Target, a bacterial type II toxin-antitoxin system toxin of the RelE/ParE family: MPQIKIIFYQEQNGKVPLLEWLDRLPNKVQTKCFVKLERLSQLGHELRRPEADLLRDNIYELRIGFQVINYRILYFFYKNQAIIVSHGLTKEKRVPPLEIDKAITNKNKFEQNPELHTYYQELS

Starting binder, a 116-residue nanobody: QLQLVESGGGLVQAGGSMRLSCAASGSFDDYFVGWHRQAPGKQRELVAAILDDEPYYDDSVKGRFTISRDNTKNTVYLQMNSLKVEDTAVYYCARVEKYDFSNTYWGQGTQVTVSS

Co-folded model of the target and the binder:
Amino acid sequence: MPQIKIIFYQEQNGKVPLLEWLDRLPNKVQTKCFVKLERLSQLGHELRRPEADLLRDNIYELRIGFQVINYRILYFFYKNQAIIVSHGLTKEKRVPPLEIDKAITNKNKFEQNPELHTYYQELS
Amino acid sequence: QLQLVESGGGLVQAGGSMRLSCAASGSFDDYFVGWHRQAPGKQRELVAAILDDEPYYDDSVKGRFTISRDNTKNTVYLQMNSLKVEDTAVYYCARVEKYDFSNTYWGQGTQVTVSS
């Protein structure tokens, strides 16, 4: 099954919300997030409940549980070519509407200028 | 170019043990490295992974398989104990760039066959 490219959303100022969030997580959680992202790249649209779900306005949640803590990574699809990862959060009861609104804003910005909002790993 | 070579596969009786090796021509530092398997007619599935010395295991192998790495040899290992017939598959080593999932490198695979 072909892998679907995963792109991390980059703000115009160079900040990459997902990476900053991941850096604050315990190593075990960070590793599990990468496992789930790789699985998302393999399955794409076919990843569904209980591992992923549609939230609102074509924003999806990727679900990562660790012990009693529920983590979420919000993402959206772009032209059936790529999965754009907006940012991560810790969830208590539901994904707060404000976090979904943030992902929608990032989606709109990405669609208007994909190159500006694509994170490219720095070459050393 | 980066090359990954799996070795250590073969035939083993159920309950037995086997160790797979994935040798790389380059470093595994700052990479997500995983062992995947694919049984006939099944989708490829992640079995175990390691990132910055932190292992992950699929529930089907937890407690039986151990992933480790030796950075001085650029090699990642999968120790498989208490093998079951259901573990029969081609096992693939994969290296994924930590922040660029479009750049996954796969080995050629090694067959593991567990007989009853």

The site centred on a target helix bearing T31, F34, V35, L37 and E38. Binder F32 in CDR1, L46 in the framework, and L51 and Y56 in CDR2 lay against it, while binder E54 formed a salt bridge with target K28. CDR3 reached from this helix to target strand residues I6 and F8 and loop residues Q3 and K5. Numbering is sequential along each chain and follows no antibody scheme. All structures and outcomes were computed, not measured, with each effect inferred by comparing predicted interfaces.

Grafting Y56->V onto the starting design, the first baseline, loosened its predicted grip on the target. This CDR2 tyrosine had rested against target K32 and V35, and with valine the binder could not be placed reliably. A short, branched side chain probably could not reach the surface that the ring had covered.

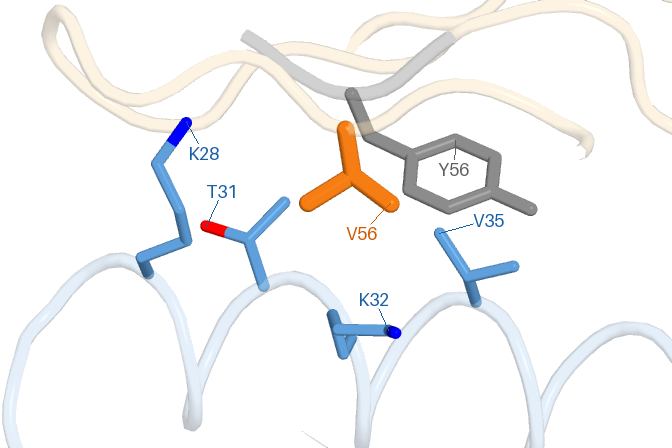
Y56->V with target K28, T31, K32 and V35, showing the old side chain in gray, the new one in orange and target residues in blue. Here and below, any dashes link polar atoms that lie close in one sampled model; the text follows the consensus of the predictions, so the two can differ.

The model suggested that F32->D/L51->P/T104->D left affinity far lower than before. Binder F32 had covered target F34, V35 and E38, L51 had met target T31 and F34, and T104 in CDR3 had hydrogen-bonded to target Q3. No dependable complex emerged. A carboxylate beside hydrophobic residues and a glutamate could have been costly, as could proline in CDR2, but their effects were not separated.

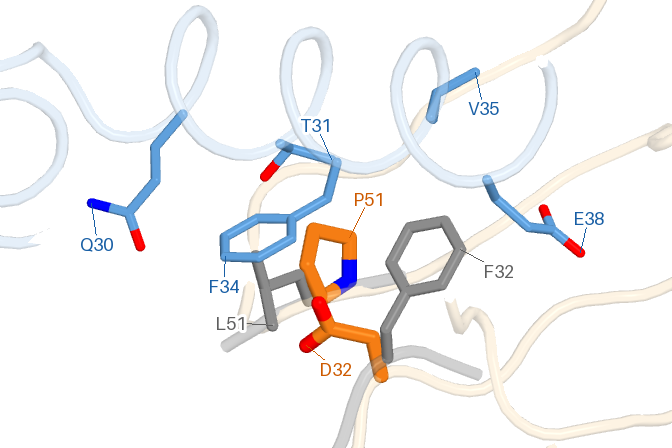
F32->D/L51->P laid onto the earlier design's pose, with target Q30, T31, F34, V35 and E38.

S102->E was predicted to weaken binding. The CDR3 serine had touched target K5; glutamate kept that contact and added a salt bridge, while binder R44 reached target M1. These gains did not explain the decline, though an exposed salt bridge often barely repays the cost of shedding water.

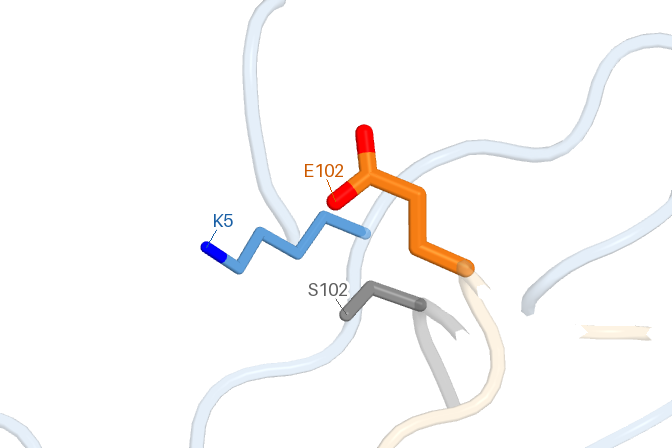
S102->E with target K5.

The next change was F101->K, and the modelled hold on the target became far looser. From CDR3, phenylalanine had nestled among target I6, F34, L37 and E38, linking strand and helix. Lysine left the binding mode uncertain, suggesting that this largely nonpolar patch could not accommodate a charge, even with target E38 nearby.

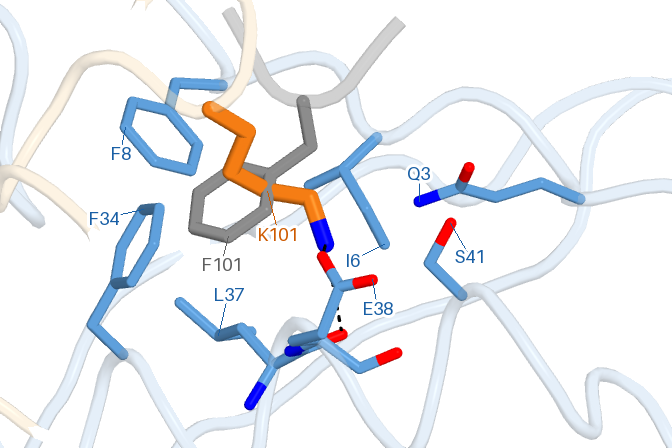
F101->K with target Q3, I6, F8, F34, L37, E38 and S41.

In the presence of L51->T, predicted binding appeared essentially unaffected. Threonine gave up leucine's contact with target F34 but stayed against target T31 and hydrogen-bonded to it. The polar bond may have offset the lost packing. The baseline kept leucine.

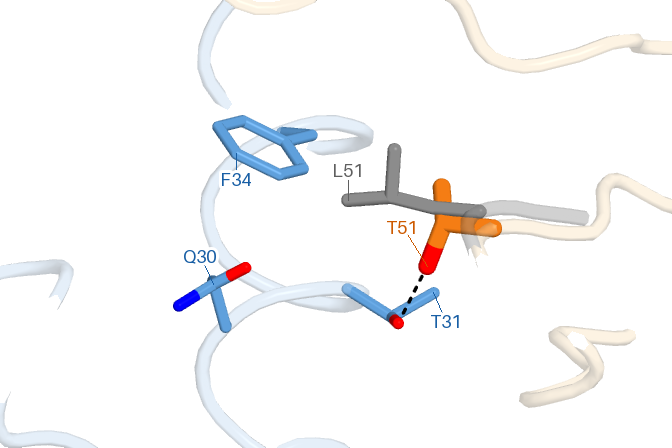
L51->T with target Q30, T31 and F34.

Adding L51->Q/K98->Y/T104->Y to the baseline greatly loosened its computed grip. Binder L51 and, in CDR3, K98 had both leaned on target F34, and binder T104 had bonded to target Q3. The new pose was too uncertain to read contacts from. Two added rings may have crowded CDR3, or glutamine may have suited the helix poorly; no single mutation could be blamed.

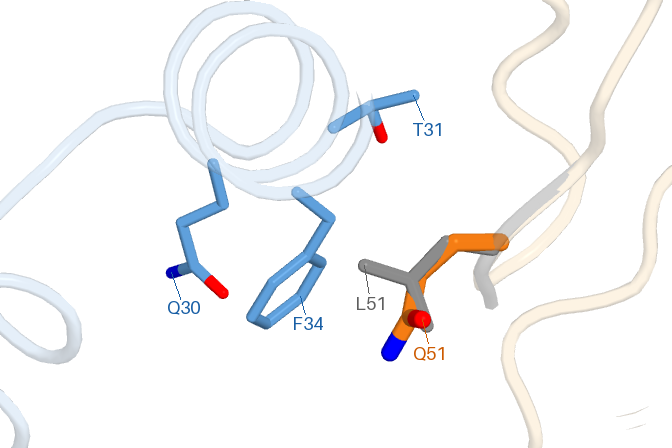
L51->Q with target Q30, T31 and F34.

According to the model, D52->N left affinity higher than before, and this design became the baseline. The CDR2 residue only grazed target Q30 in either form, but binder L51 gained contact with that glutamine and binder T104 settled against target Q3. Removing a charge at the rim while keeping the shape may have helped the surrounding residues seat.

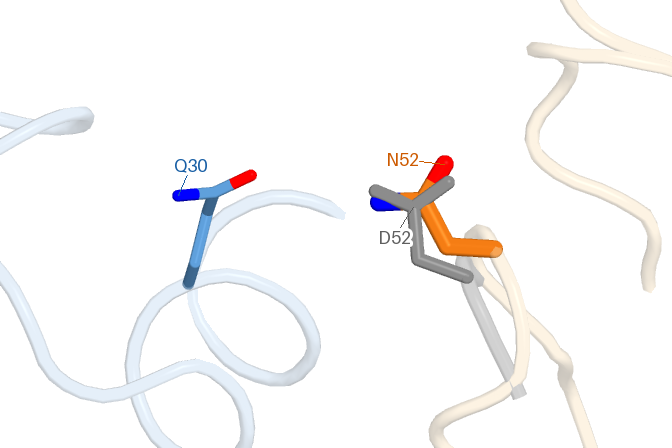
D52->N with target Q30.

D100->N left predicted binding about the same and was not kept at this step. The CDR3 aspartate had only skimmed target I6 and Q121, whereas asparagine hydrogen-bonded to the Q121 backbone. Binder E97 reached target L123 and binder K98 bonded to target Q30, but binder Y99 lost target F8 and F34. The gains and losses plausibly cancelled.

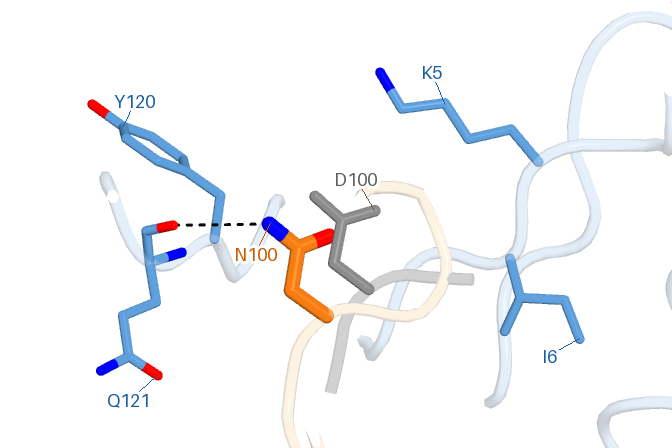
D100->N with target K5, I6, Y120 and Q121.

With the change F32->W, the binder's modelled hold was looser. Phenylalanine had spanned target F34, V35 and E38, while tryptophan kept only E38. The packing that had arrived with D52->N also disappeared. The larger ring apparently did not fit against the hydrophobic part of the helix.

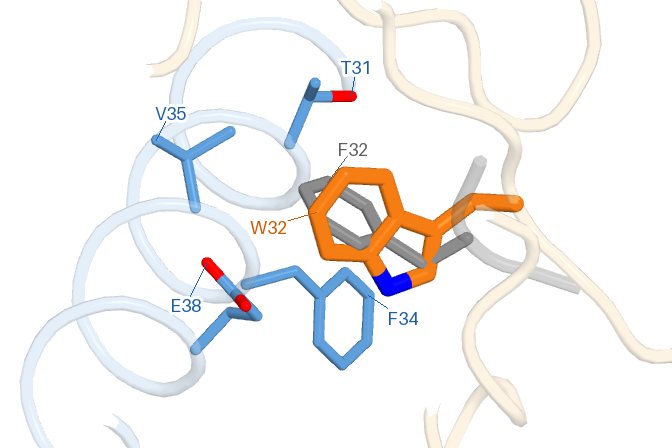
F32->W with target T31, F34, V35 and E38.

In the presence of F32->L/V96->T/D100->N, predicted binding appeared enhanced, and all three joined the baseline. Leucine kept target F34 and V35 but released E38, against which binder T96 in CDR3 now rested; valine had hardly reached it. Binder N100 only brushed target Q121, and binder E54 gained target T31. Pairing leucine with the nonpolar patch and threonine with the glutamate made chemical sense. D100->N alone had been neutral, which pointed toward the other mutations or the combination without isolating a cause.

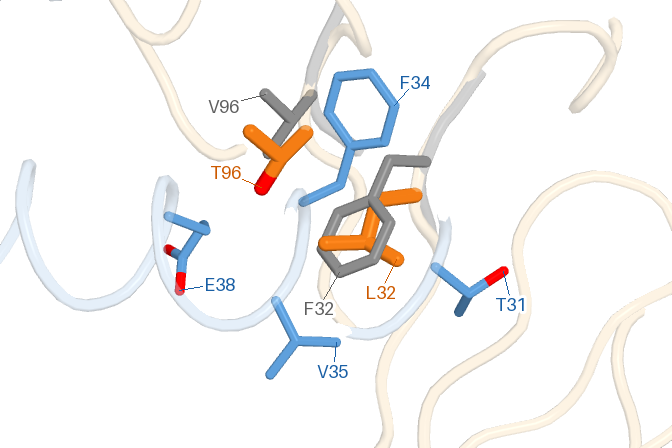
F32->L/V96->T with target T31, F34, V35 and E38.

Grafting Y99->T onto this baseline left its predicted grip about unchanged, so tyrosine stayed. The CDR3 ring had contacted target F8, L19, F34 and Q121; threonine touched target F8 and Y119 and hydrogen-bonded to Q121. Binder F101 meanwhile traded target F34 for S41. An aromatic residue seemed dispensable at position 99, perhaps because the polar bond compensated.

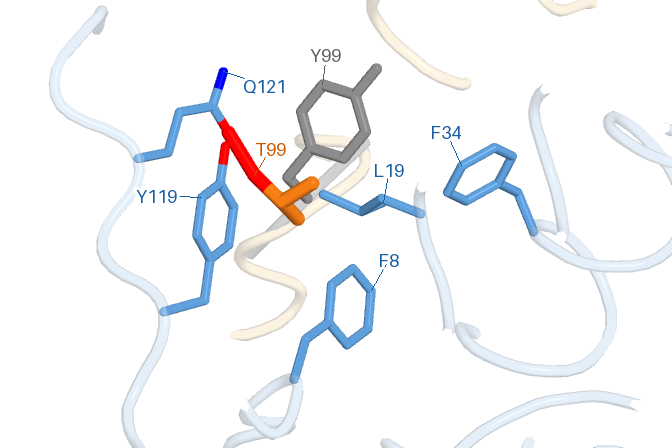
Y99->T with target F8, L19, F34, Y119 and Q121.

The model suggested that E97->D raised affinity, and the mutation was carried forward. The CDR3 glutamate had scarcely met target Q121. The shorter aspartate lay against target L123 and hydrogen-bonded to its backbone, despite the like charge of target E122 nearby. In CDR1, binder D30 and Y31 also closed on L123, and Y31 bonded to the backbone of target S124. Engaging this C-terminal tail apparently outweighed the loss of binder Y99's contacts with target F8 and F34 and of binder T104's bond to target Q3.

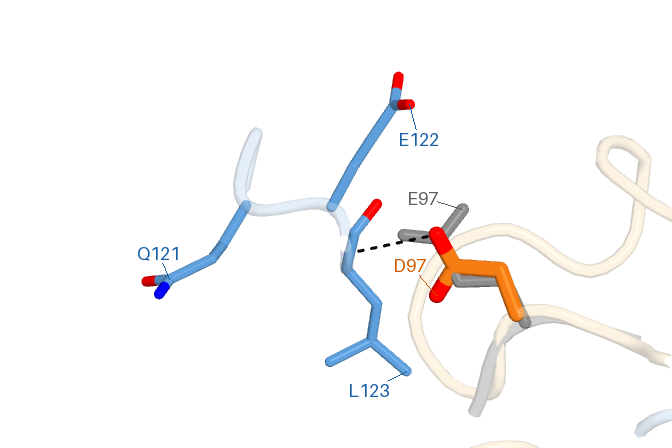
E97->D with target Q121, E122 and L123.

P55->R weakened computed binding. The CDR2 proline had made only glancing contact with target T31. Arginine bonded through its backbone to target K28, binder R44 met target M1, and binder T104 regained its bond to target Q3, but binder D30 and Y31 lost the tail. Proline may have held CDR2 in a shape that positioned the whole binder.

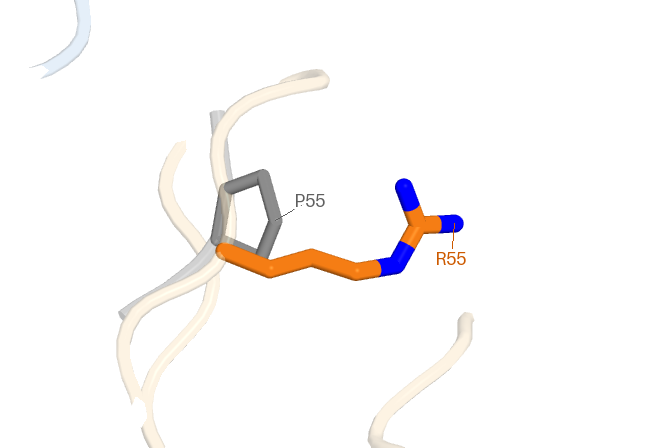
P55->R, with no target residue close enough to be drawn.

The next change was L51->Y, and the predicted hold became far looser. Tyrosine touched target T31 and F34, as leucine had. Binder E54 and T96 gained hydrogen bonds to target T31 and E38, respectively, and binder Y99 recovered target F8, yet CDR1 let go of the tail. The bulkier ring may have shifted the binder, although the contacts did not fully explain so large a drop.

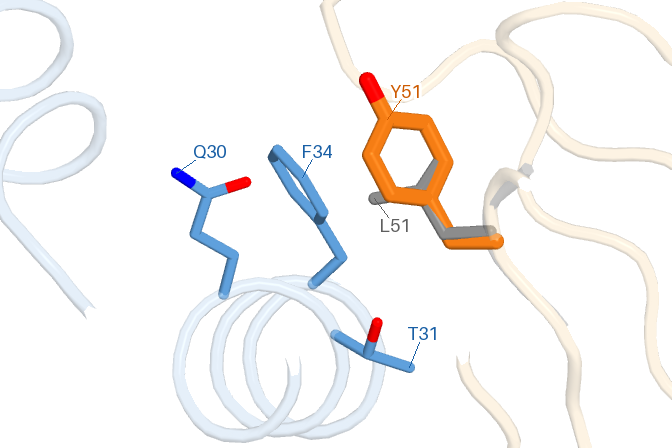
L51->Y with target Q30, T31 and F34.

With P55->L present, modelled binding appeared diminished. Like arginine, leucine made a backbone hydrogen bond to target K28, with binder R44 meeting target M1 and CDR1 losing target L123 and S124. Such similar results from charged and nonpolar side chains suggested that the cost lay in losing proline's backbone constraint.

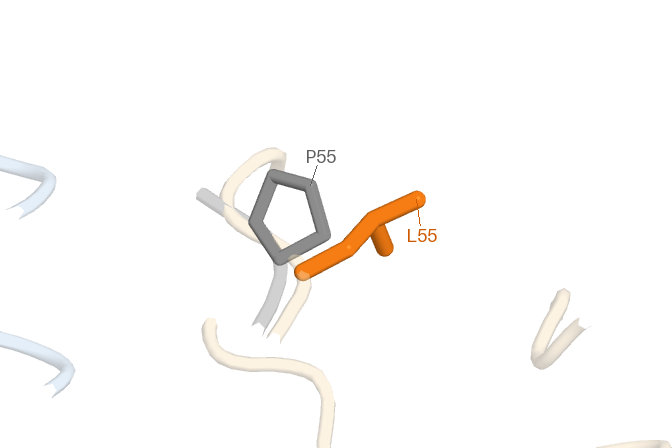
P55->L, with no target residue near enough to be shown.

Introducing Y31->R into the baseline loosened its predicted grip. The CDR1 tyrosine had covered target L123 and bonded to the backbone of target S124, whereas arginine found no stable partner. Hydrogen bonds from binder D97 to target L123 and from binder N100 to target E122 also vanished. Renewed contacts of binder T96 with target E38 and binder T104 with target Q3 did not compensate, suggesting that the ring had helped secure the tail for both loops.

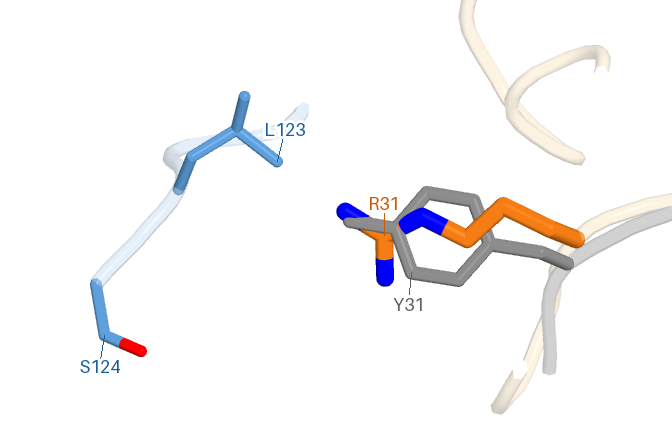
Y31->R with target L123 and S124.

The best design carried F32->L/D52->N/V96->T/E97->D/D100->N. It was predicted to bind far better than the start, with a confidently modelled interface.

Its sequence: QLQLVESGGGLVQAGGSMRLSCAASGSFDDYLVGWHRQAPGKQRELVAAILNDEPYYDDSVKGRFTISRDNTKNTVYLQMNSLKVEDTAVYYCARTDKYNFSNTYWGQGTQVTVSS

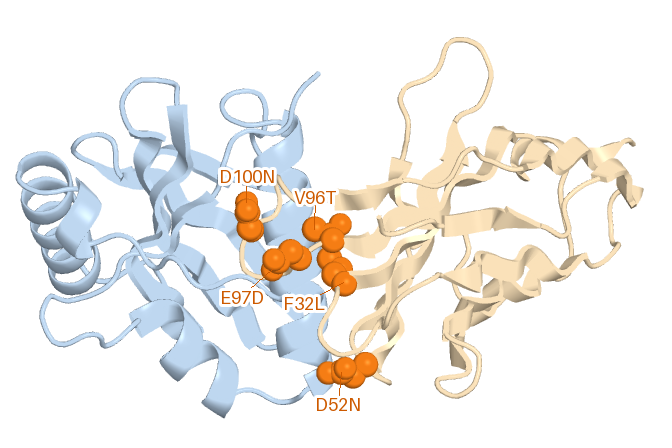
The whole final complex, with the target in pale blue, the binder in pale orange and side chains that differ from the start as orange spheres.

The predictions favored a binder that covered the target helix around F34 and V35 with closely fitting hydrophobic side chains. Binder L32, L46, L51 and Y56 supplied that cover, with F101 extending it to target I6 and L37 and binder E54 pairing with target K28 at the edge. Binder position 32 suited leucine or phenylalanine, position 51 accepted leucine or threonine, and positions 56 and 101 did better with their aromatic rings than with the one replacement tried at each.

They also favored holding the target's tail from E122 to S124, using tyrosine at binder position 31 and the short aspartate at 97, supported by D30 and N100. Neutral asparagine was preferred at binder position 52 and proline at 55, while 99 tolerated threonine. The changes to avoid, by these predictions, were larger rings at 32 or 51, lysine at 101, arginine at 31, valine at 56, glutamate at 102 and the loss of P55. A new salt bridge or hydrogen bond was no assurance of better predicted binding, particularly when the tail was released in exchange.